Designing a minibinder against FlhC

How can a small protein grip a surface where oily side chains mingle with charged ones? Covering the first sheds water favorably, while burying the second costs energy unless they find partners. This is the problem posed by a site of helices, strand and loops on FlhC, a flagellar transcriptional regulator from Gammaproteobacteria.

Target sequence: MKLAAFHQFETAIALLQRGMHVSIVSHITHINPKTLRSLVREIHGKRPVSGQMTSSSGILRTRAVQASASVFAVLYRSSAGSRIFDGIELTDFLAAYDRYLALAGEITQPNTQKIPIDITQAWVIARDIQTGAAYFQSCRRCHIDYLLADDSRTPPSCPICALNKQGASQSVGE

Starting binder, 76 residues: MSERERLFELALEYARRARARGAERGLDPDLAYIYMGILMYNRGITVDLDDPDLDEQIDRWVDRMIEILERVERER

Structure prediction before any mutation:
């Protein structure tokens, strides 16, 4: 086995262990999907999760999910800087996702069983940041950067201002 | 001020404190603000709004959250 092929298999196993969708792992590693599906069965004892991946706009349907995804996006920007607009460096992406997981237990609503952003969704977000389909928007109220997909209307305030907003009629703008 | 208005003001204050203290520690201010905001929304604060030491309890929680963020950032 050539050294390059060994490293690609190591990479594939690391991604599959984290639960990444087989089609993305195949794209990254150039290992055929049949081999990857067999590995999933060895690693997880069950078939790979199938299904159509959606865009960041499909992922970011609620303000709560938008807030959680923004944590990942900011960590990813912190890991890779401006390189996030040029492509996805796998090492930077995985470092950001692993840091996101370390925080995820604190940002998930345990009593509602909200699921954090999984690694496949994080990859879609990273891809969409590279293409411009998702981007960092400055909040008009608090000025933090948050993740937004699609320009279907006037950019809102960030999800934190939206989630914690009570008595909106009593808010006074600048 | 109603209890709901008080909770909203506390949520904003926590996020602003986390941003300011995070920045002093070299943390990304957007990360500190968003993380603290989510924690207040999702977990609720088990604070006694009638506690005369409420402000000190808030400060301790902000400091704990900053420590968590520093640990995660340090493990790069």
């Amino acid at each position: 086995m050539k050294l390059a092929a060994f490293h690609q298999f190591e990479t594939a196993i690391a991604l599959l262990q984290r639960g990444m969708h087989v089609s993305i792992v195949s794209h990254i590693t150039h290992i055929n999907p049949k081999t990857l599906r067999s590995l999933v069965r060895e690693i997880h004892g069950k078939r790979p999760v199938s299904g159509q991946m959606t865009s960041s706009s499909g992922i970011l349907r609620t303000r709560a999910v938008q807030a959680s995804a923004s944590v990942f996006a900011v960590l990813y920007r912190s890991s890779a800087g401006s390189r996030i607009f040029d492509g996805i460096e796998l090492t930077d992406f995985l470092a950001a996702y692993d840091r996101y997981l370390a925080l995820a237990g604190e940002i998930t609503q345990p009593n509602t069983q909200k699921i954090p952003i999984d690694i496949t969704q994080a990859w879609v977000i990273a891809r969409d940041i590279q293409t411009g389909a998702a981007y960092f928007q400055s909040c008009r109220r608090c000025h933090i950067d948050y993740l937004l997909a699609d320009d279907s209307r006037t950019p809102p305030s960030c999800p934190i201002c939206a989630l914690n907003k009570q008595g909106a009629s009593q808010s006074v703008g600048e | 001020m109603s209890e709901r208005e008080r909770l909203f003001e506390l949520a904003l204050e926590y996020a602003r404190r986390a941003r300011a203290r995070g920045a002093e520690r070299g943390l990304d201010p957007d990360l500190a603000y968003i993380y603290m905001g989510i924690l207040m929304y999702n977990r609720g604060i088990t604070v006694d709004l009638d506690d005369p030491d409420l402000d000190e309890q808030i400060d301790r929680w902000v400091d704990r959250m900053i420590e968590i963020l520093e640990r995660v950032e340090r493990e790069r």

Every structure and binding effect here is a model's informed guess, and none has been measured. Each trial makes substitutions in the best binder so far, the parent sequence, and is compared with it.

What does p.Arg43Phe do in binder helix 2, where the arginine hydrogen-bonds to the backbone of target Glu106?

Result: Computed binding goes down, and the parent sequence stays. Phenylalanine cannot donate that bond and finds no lasting contact, which may explain the drop.

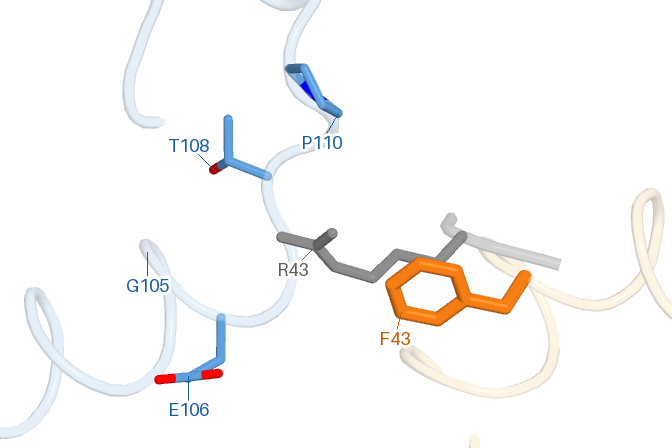
Substitution p.Arg43Phe near target Glu106 and Thr108, with the old side chain gray, the new one orange and target residues blue. Here and below, any dashes link polar atoms that lie close in one sampled model; the text follows the consensus of the predictions, so the two can differ.

What about p.Ile34Leu, at a helix 2 position resting against target Val71, Ile144 and Ile160?

Result: The calculation favors it, and Leu34 enters the parent sequence. Leucine keeps those partners and adds target Ser70. Branching farther from the backbone probably suits this hydrophobic patch.

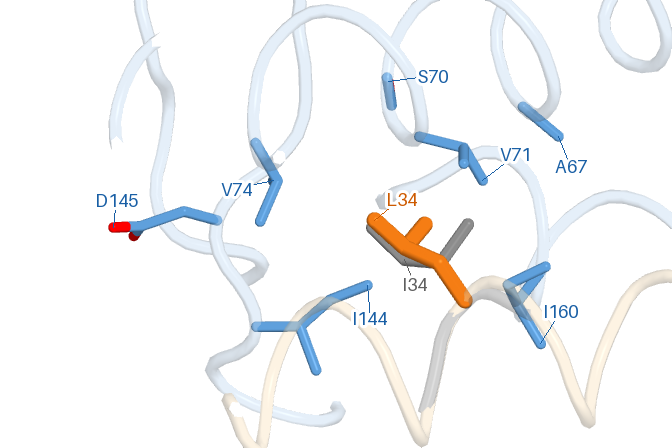
Substitution p.Ile34Leu among target Ser70, Val71, Ile144 and Ile160.

How does p.Arg4Glu/p.Leu34Gln fare, when Arg4 in helix 1 grazes target Lys165 and Leu34 occupies that patch?

Result: The variant scores far below the parent sequence, and the model cannot place it reliably. A polar amide among oily residues is a plausible cause, though the substitutions are not tested separately.

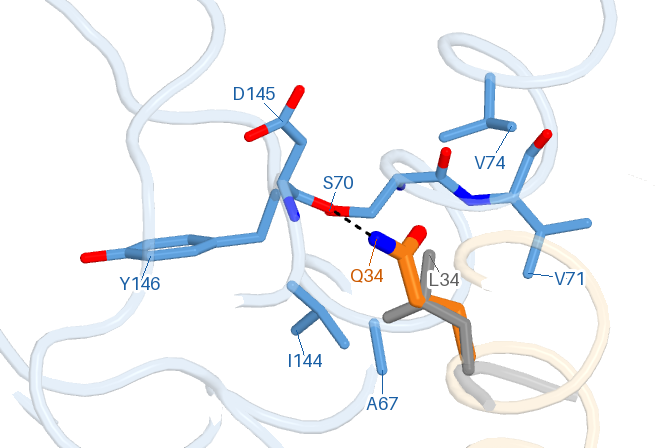
Substitution p.Leu34Gln near target Val71, Val74 and Ile144.

What follows from p.Asp30Thr/p.Ile38Arg in helix 2? Asp30 forms a salt bridge with target Arg77, bonds to the Asp145 backbone and touches Val74 and Ile144; Ile38 lies against target Ala67 and Ile107.

Result: Computed binding falls steeply. Thr30 touches target Val74 and Asp145 but loses the salt bridge and hydrogen bond, while Arg38 brings charge to isoleucine's nonpolar partners. Either could be responsible.

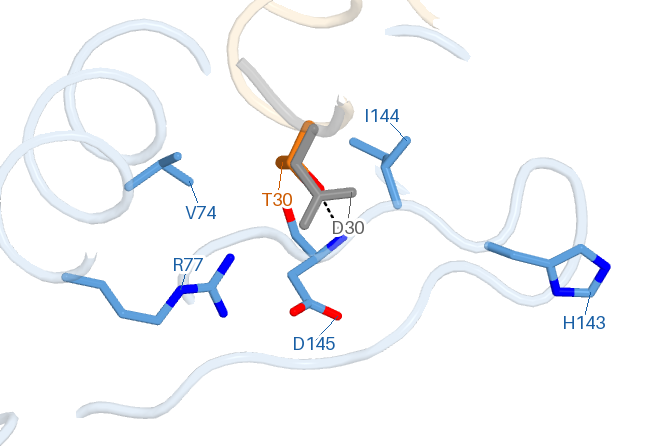
Substitution p.Asp30Thr beside target Val74, Arg77 and Asp145.

What if p.Ile38Gly alone removes the side chain facing target Ala67 and Ile107?

Result: The binder is less likely to bind, by the model. Glycine only brushes Ala67, so lost packing is the likely cost, perhaps along with a floppier helix.

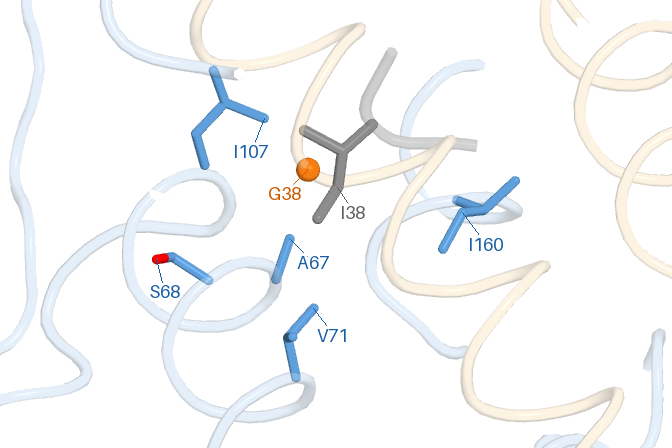
Substitution p.Ile38Gly near target Ala67 and Ile107.

How does helix 1 respond to p.Phe8Tyr/p.Leu12Ala? Phe8 contacts target Cys161 and Asn164, and Leu12 lightly touches target Ile160 and Cys161.

Result: The pair is predicted to be tolerated without gain, so the parent sequence stands. Tyr8 meets target Arg141 and Lys165, while Ala12 skims Arg141 and Cys142. Retaining an aromatic ring may be enough here.

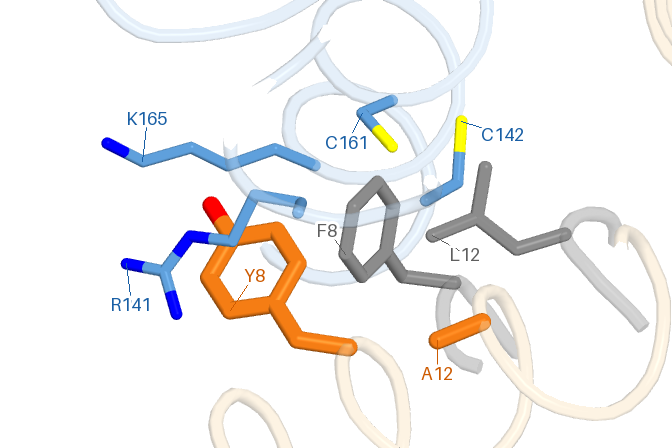
Substitutions p.Phe8Tyr/p.Leu12Ala near target Arg141 and Lys165, with the old binder overlaid on the new pose.

What comes of p.Tyr35Leu/p.Ile68Phe? Tyr35 in helix 2 lies against target Leu103 and Ile107 and bonds to the Leu103 backbone; Ile68 in helix 3 contacts target Glu106.

Result: Computed binding goes up, and both substitutions are carried forward. Leu35 nestles against target Val71 and Leu103, and Phe68 also meets Leu103. Better nonpolar packing may outweigh the lost hydrogen bond, but this trial cannot divide the credit.

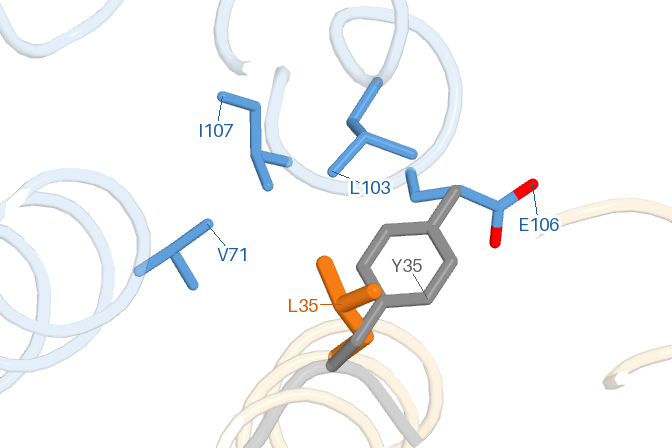
Substitution p.Tyr35Leu among target Val71, Leu103 and Ile107.

Does p.Leu12Val matter, given the leucine's faint contact with target Arg141, Cys161 and Asn164?

Result: Computed binding is essentially unchanged, and Leu12 remains. Valine makes no consistent contact, suggesting that this position contributes little.

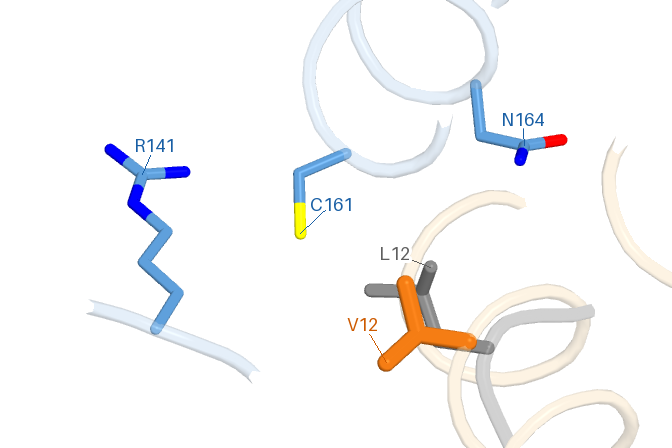
Substitution p.Leu12Val near target Arg141, Cys161 and Asn164.

What does p.Arg43Phe do in the current parent sequence, where Arg43 has no persistent target partner?

Result: It is strongly disfavored by the calculation. Phe43 reaches target Gln109, while binder Met65, Leu69 and Val72 lose contacts in helix 3. The local contacts do not explain so large a fall.

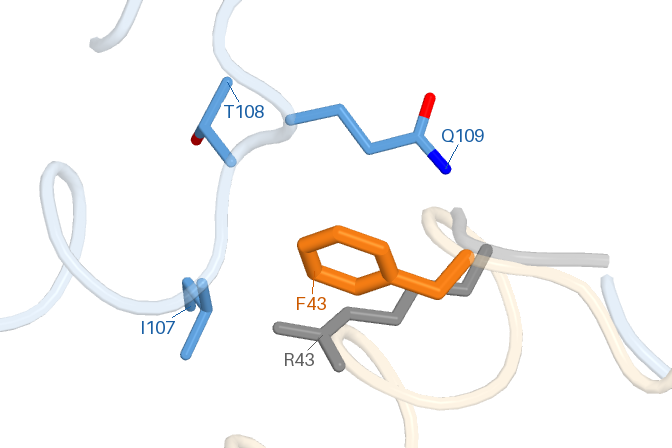
Substitution p.Arg43Phe beside target Ile107, Thr108 and Gln109.

What happens with p.Leu31Trp, where the helix 2 leucine sits against target Val71 and Leu75?

Result: The substitution is predicted to be severely damaging, and no dependable binding arrangement emerges. Tryptophan is hydrophobic too, but probably too bulky for this space.

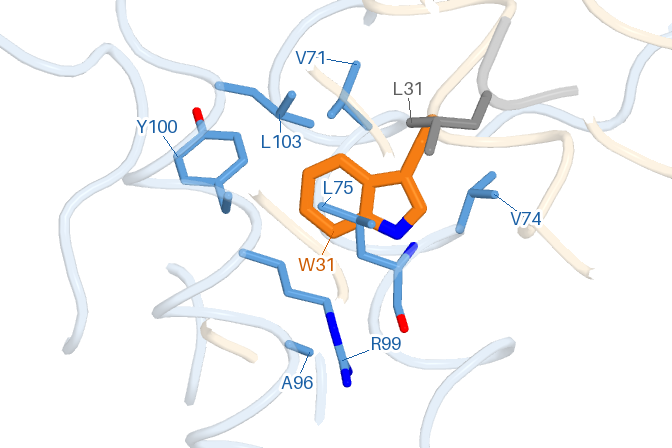
Substitution p.Leu31Trp near target Val71 and Leu75, with the variant overlaid on the earlier design's pose.

And p.Asn42Val, at a helix 2 residue touching Gln109 in a target loop?

Result: Computed binding drops sharply, leaving the binder's placement uncertain. Valine lacks an amide for the polar loop and is a modest helix former, though the lone starting contact does not establish the cause.

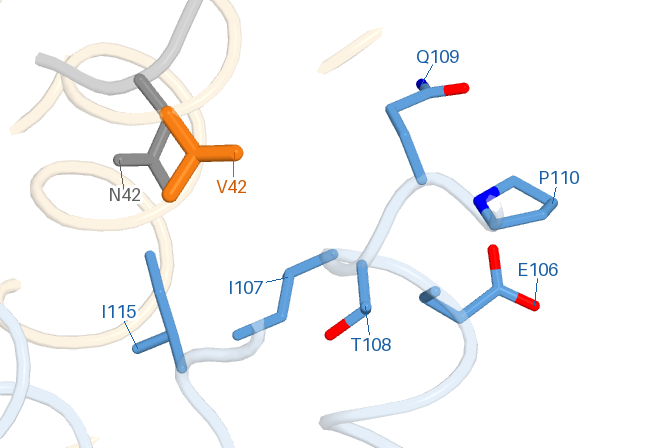
Substitution p.Asn42Val near target Ile107, Thr108 and Gln109.

What is the effect of p.Glu9Asp/p.Ile38Tyr? Glu9 in helix 1 forms a salt bridge with target Arg141, and Ile38 contacts target Ala67 and Ile107.

Result: By the model, this variant is much less likely to bind. The binder shifts, Asp9 loses the bridge, and Tyr38 meets target Ser68, Val71 and Ile107. Binder Leu34 leaves target Val71 and Ile160. Crowding by the ring could contribute, as could the shorter acid.

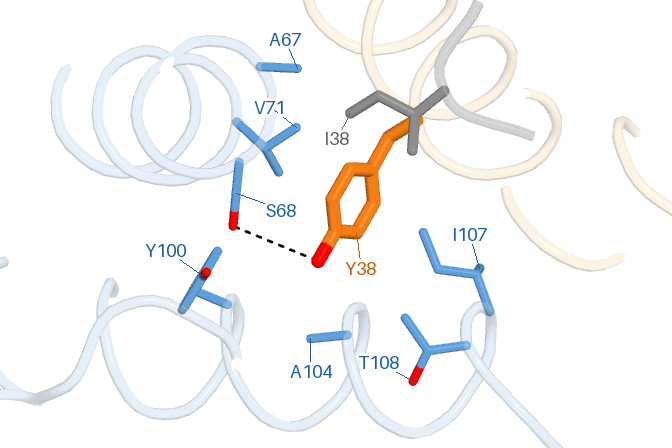
Substitution p.Ile38Tyr among target Ala67, Ser68, Val71 and Ile107.

How does p.Phe8Met compare, where the ring rests on target Asn164 and Lys165?

Result: It scores below the parent sequence. Methionine merely grazes Lys165. Together with the tolerated tyrosine variant, this suggests that a broad, flat ring suits the surface better than a flexible chain.

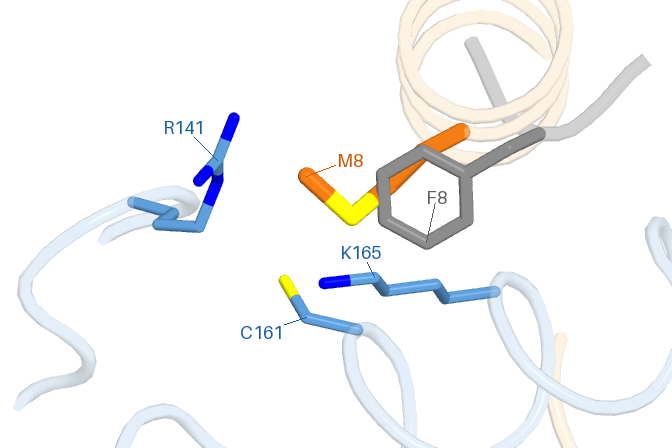
Substitution p.Phe8Met near target Cys161 and Lys165, with the old binder overlaid on the new pose.

What about p.Leu34Gln/p.Met40Gln in helix 2? Leu34 contacts target Ser70, Val71, Ile144 and Ile160, while Met40 just reaches target Asn164.

Result: The calculation heavily disfavors the pair. In a shifted pose, Gln34 bonds to the backbone of target His143 and Asp145, Gln40 has no stable partner, and binder Asp30 loses its salt bridge to target Arg77. The new bonds apparently cannot replace leucine's packing, although Gln40 may share the blame.

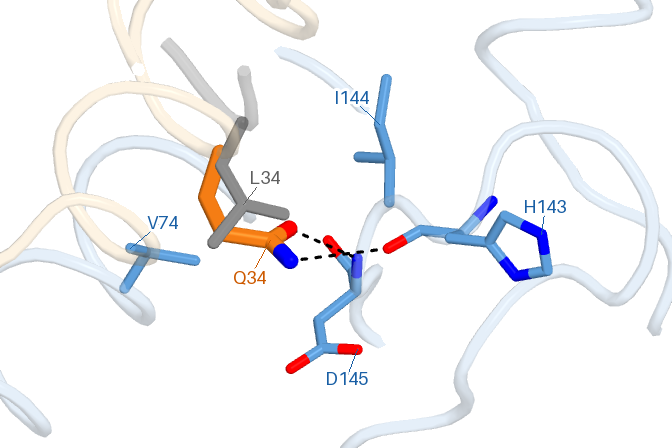
Substitution p.Leu34Gln beside target His143, Ile144 and Asp145, with the old binder overlaid on the new pose.

What does p.Phe68Ile do, restoring the original helix 3 residue where phenylalanine contacts target Leu103?

Result: It is predicted to be advantageous and joins the parent sequence. Ile68 touches target Ala102, Leu103 and Glu106, and binder Leu31 and Met65 also reach Leu103, perhaps because the smaller residue allows closer seating. The earlier paired gain therefore points to Leu35.

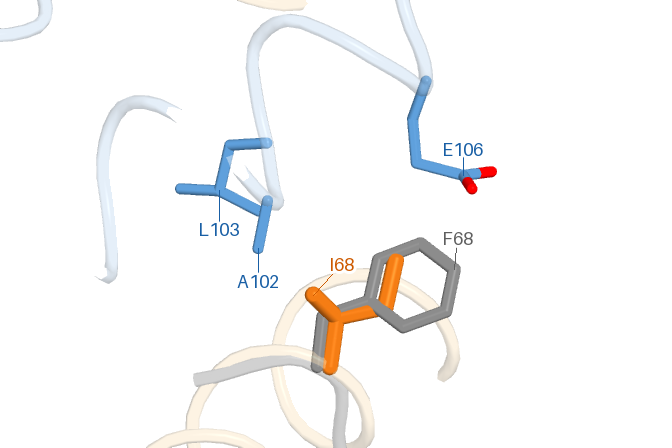
Substitution p.Phe68Ile against target Ala102, Leu103 and Glu106.

What happens when p.Ile38Glu places an acid against target Ala67 and Ile107?

Result: Computed binding goes far down, and Ile38 is kept. Glu38 hydrogen-bonds to target Ser68, but the binder shifts and its Glu3 and Arg4 lose their contacts. As with the other replacements here, a compact hydrophobic side chain seems hard to do without.

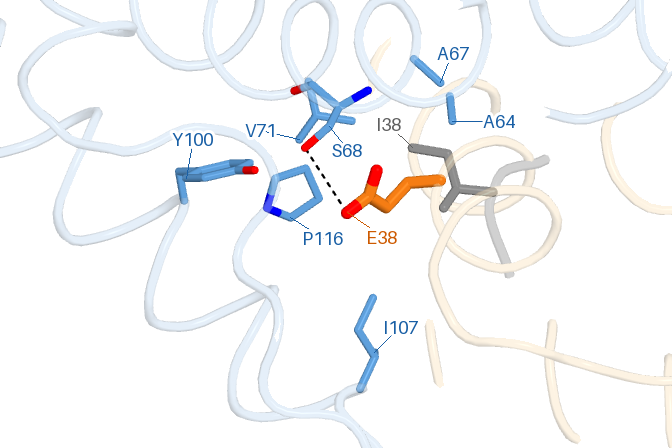
Substitution p.Ile38Glu near target Ala67, Ser68 and Ile107.

The best design overall carries p.Ile34Leu/p.Tyr35Leu. It scores far above the starting binder, and its interface is predicted with confidence.

Final binder: MSERERLFELALEYARRARARGAERGLDPDLAYLLMGILMYNRGITVDLDDPDLDEQIDRWVDRMIEILERVERER

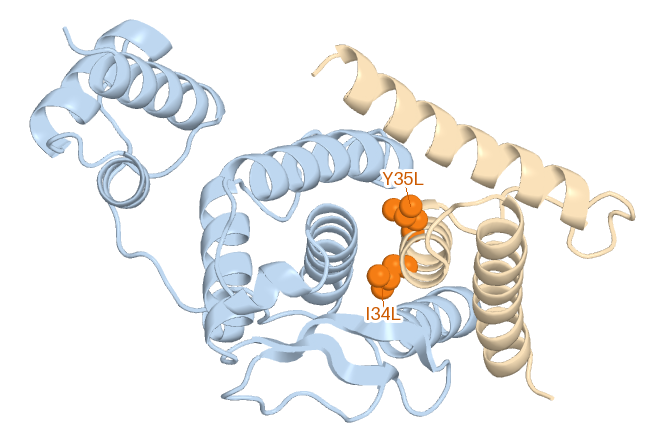
The final complex, with the target pale blue, the binder pale orange and side chains that differ from the start as orange spheres.

What does this target want from a binder? The predictions favor a core of medium-sized aliphatic side chains on helix 2. Binder Leu31, Leu34, Leu35 and Ile38 together cover target Ala67, Val71, Leu75, Leu103, Ile107, Ile144 and Ile160, with Ile68 joining from helix 3. An aromatic ring is favored at binder position 8, while position 12 accepts smaller residues.

Around that core, the calculations support keeping binder Asn42 and Arg43, which in the final model hydrogen-bond to the target backbone between Glu106 and Thr108. The salt bridges from binder Asp30 to target Arg77 and binder Glu9 to target Arg141 also look worth preserving, though neither is tested alone. The predictions argue against charge or polar side chains in the core, glycine at position 38, and large rings at 31, 35, 68 and probably 38.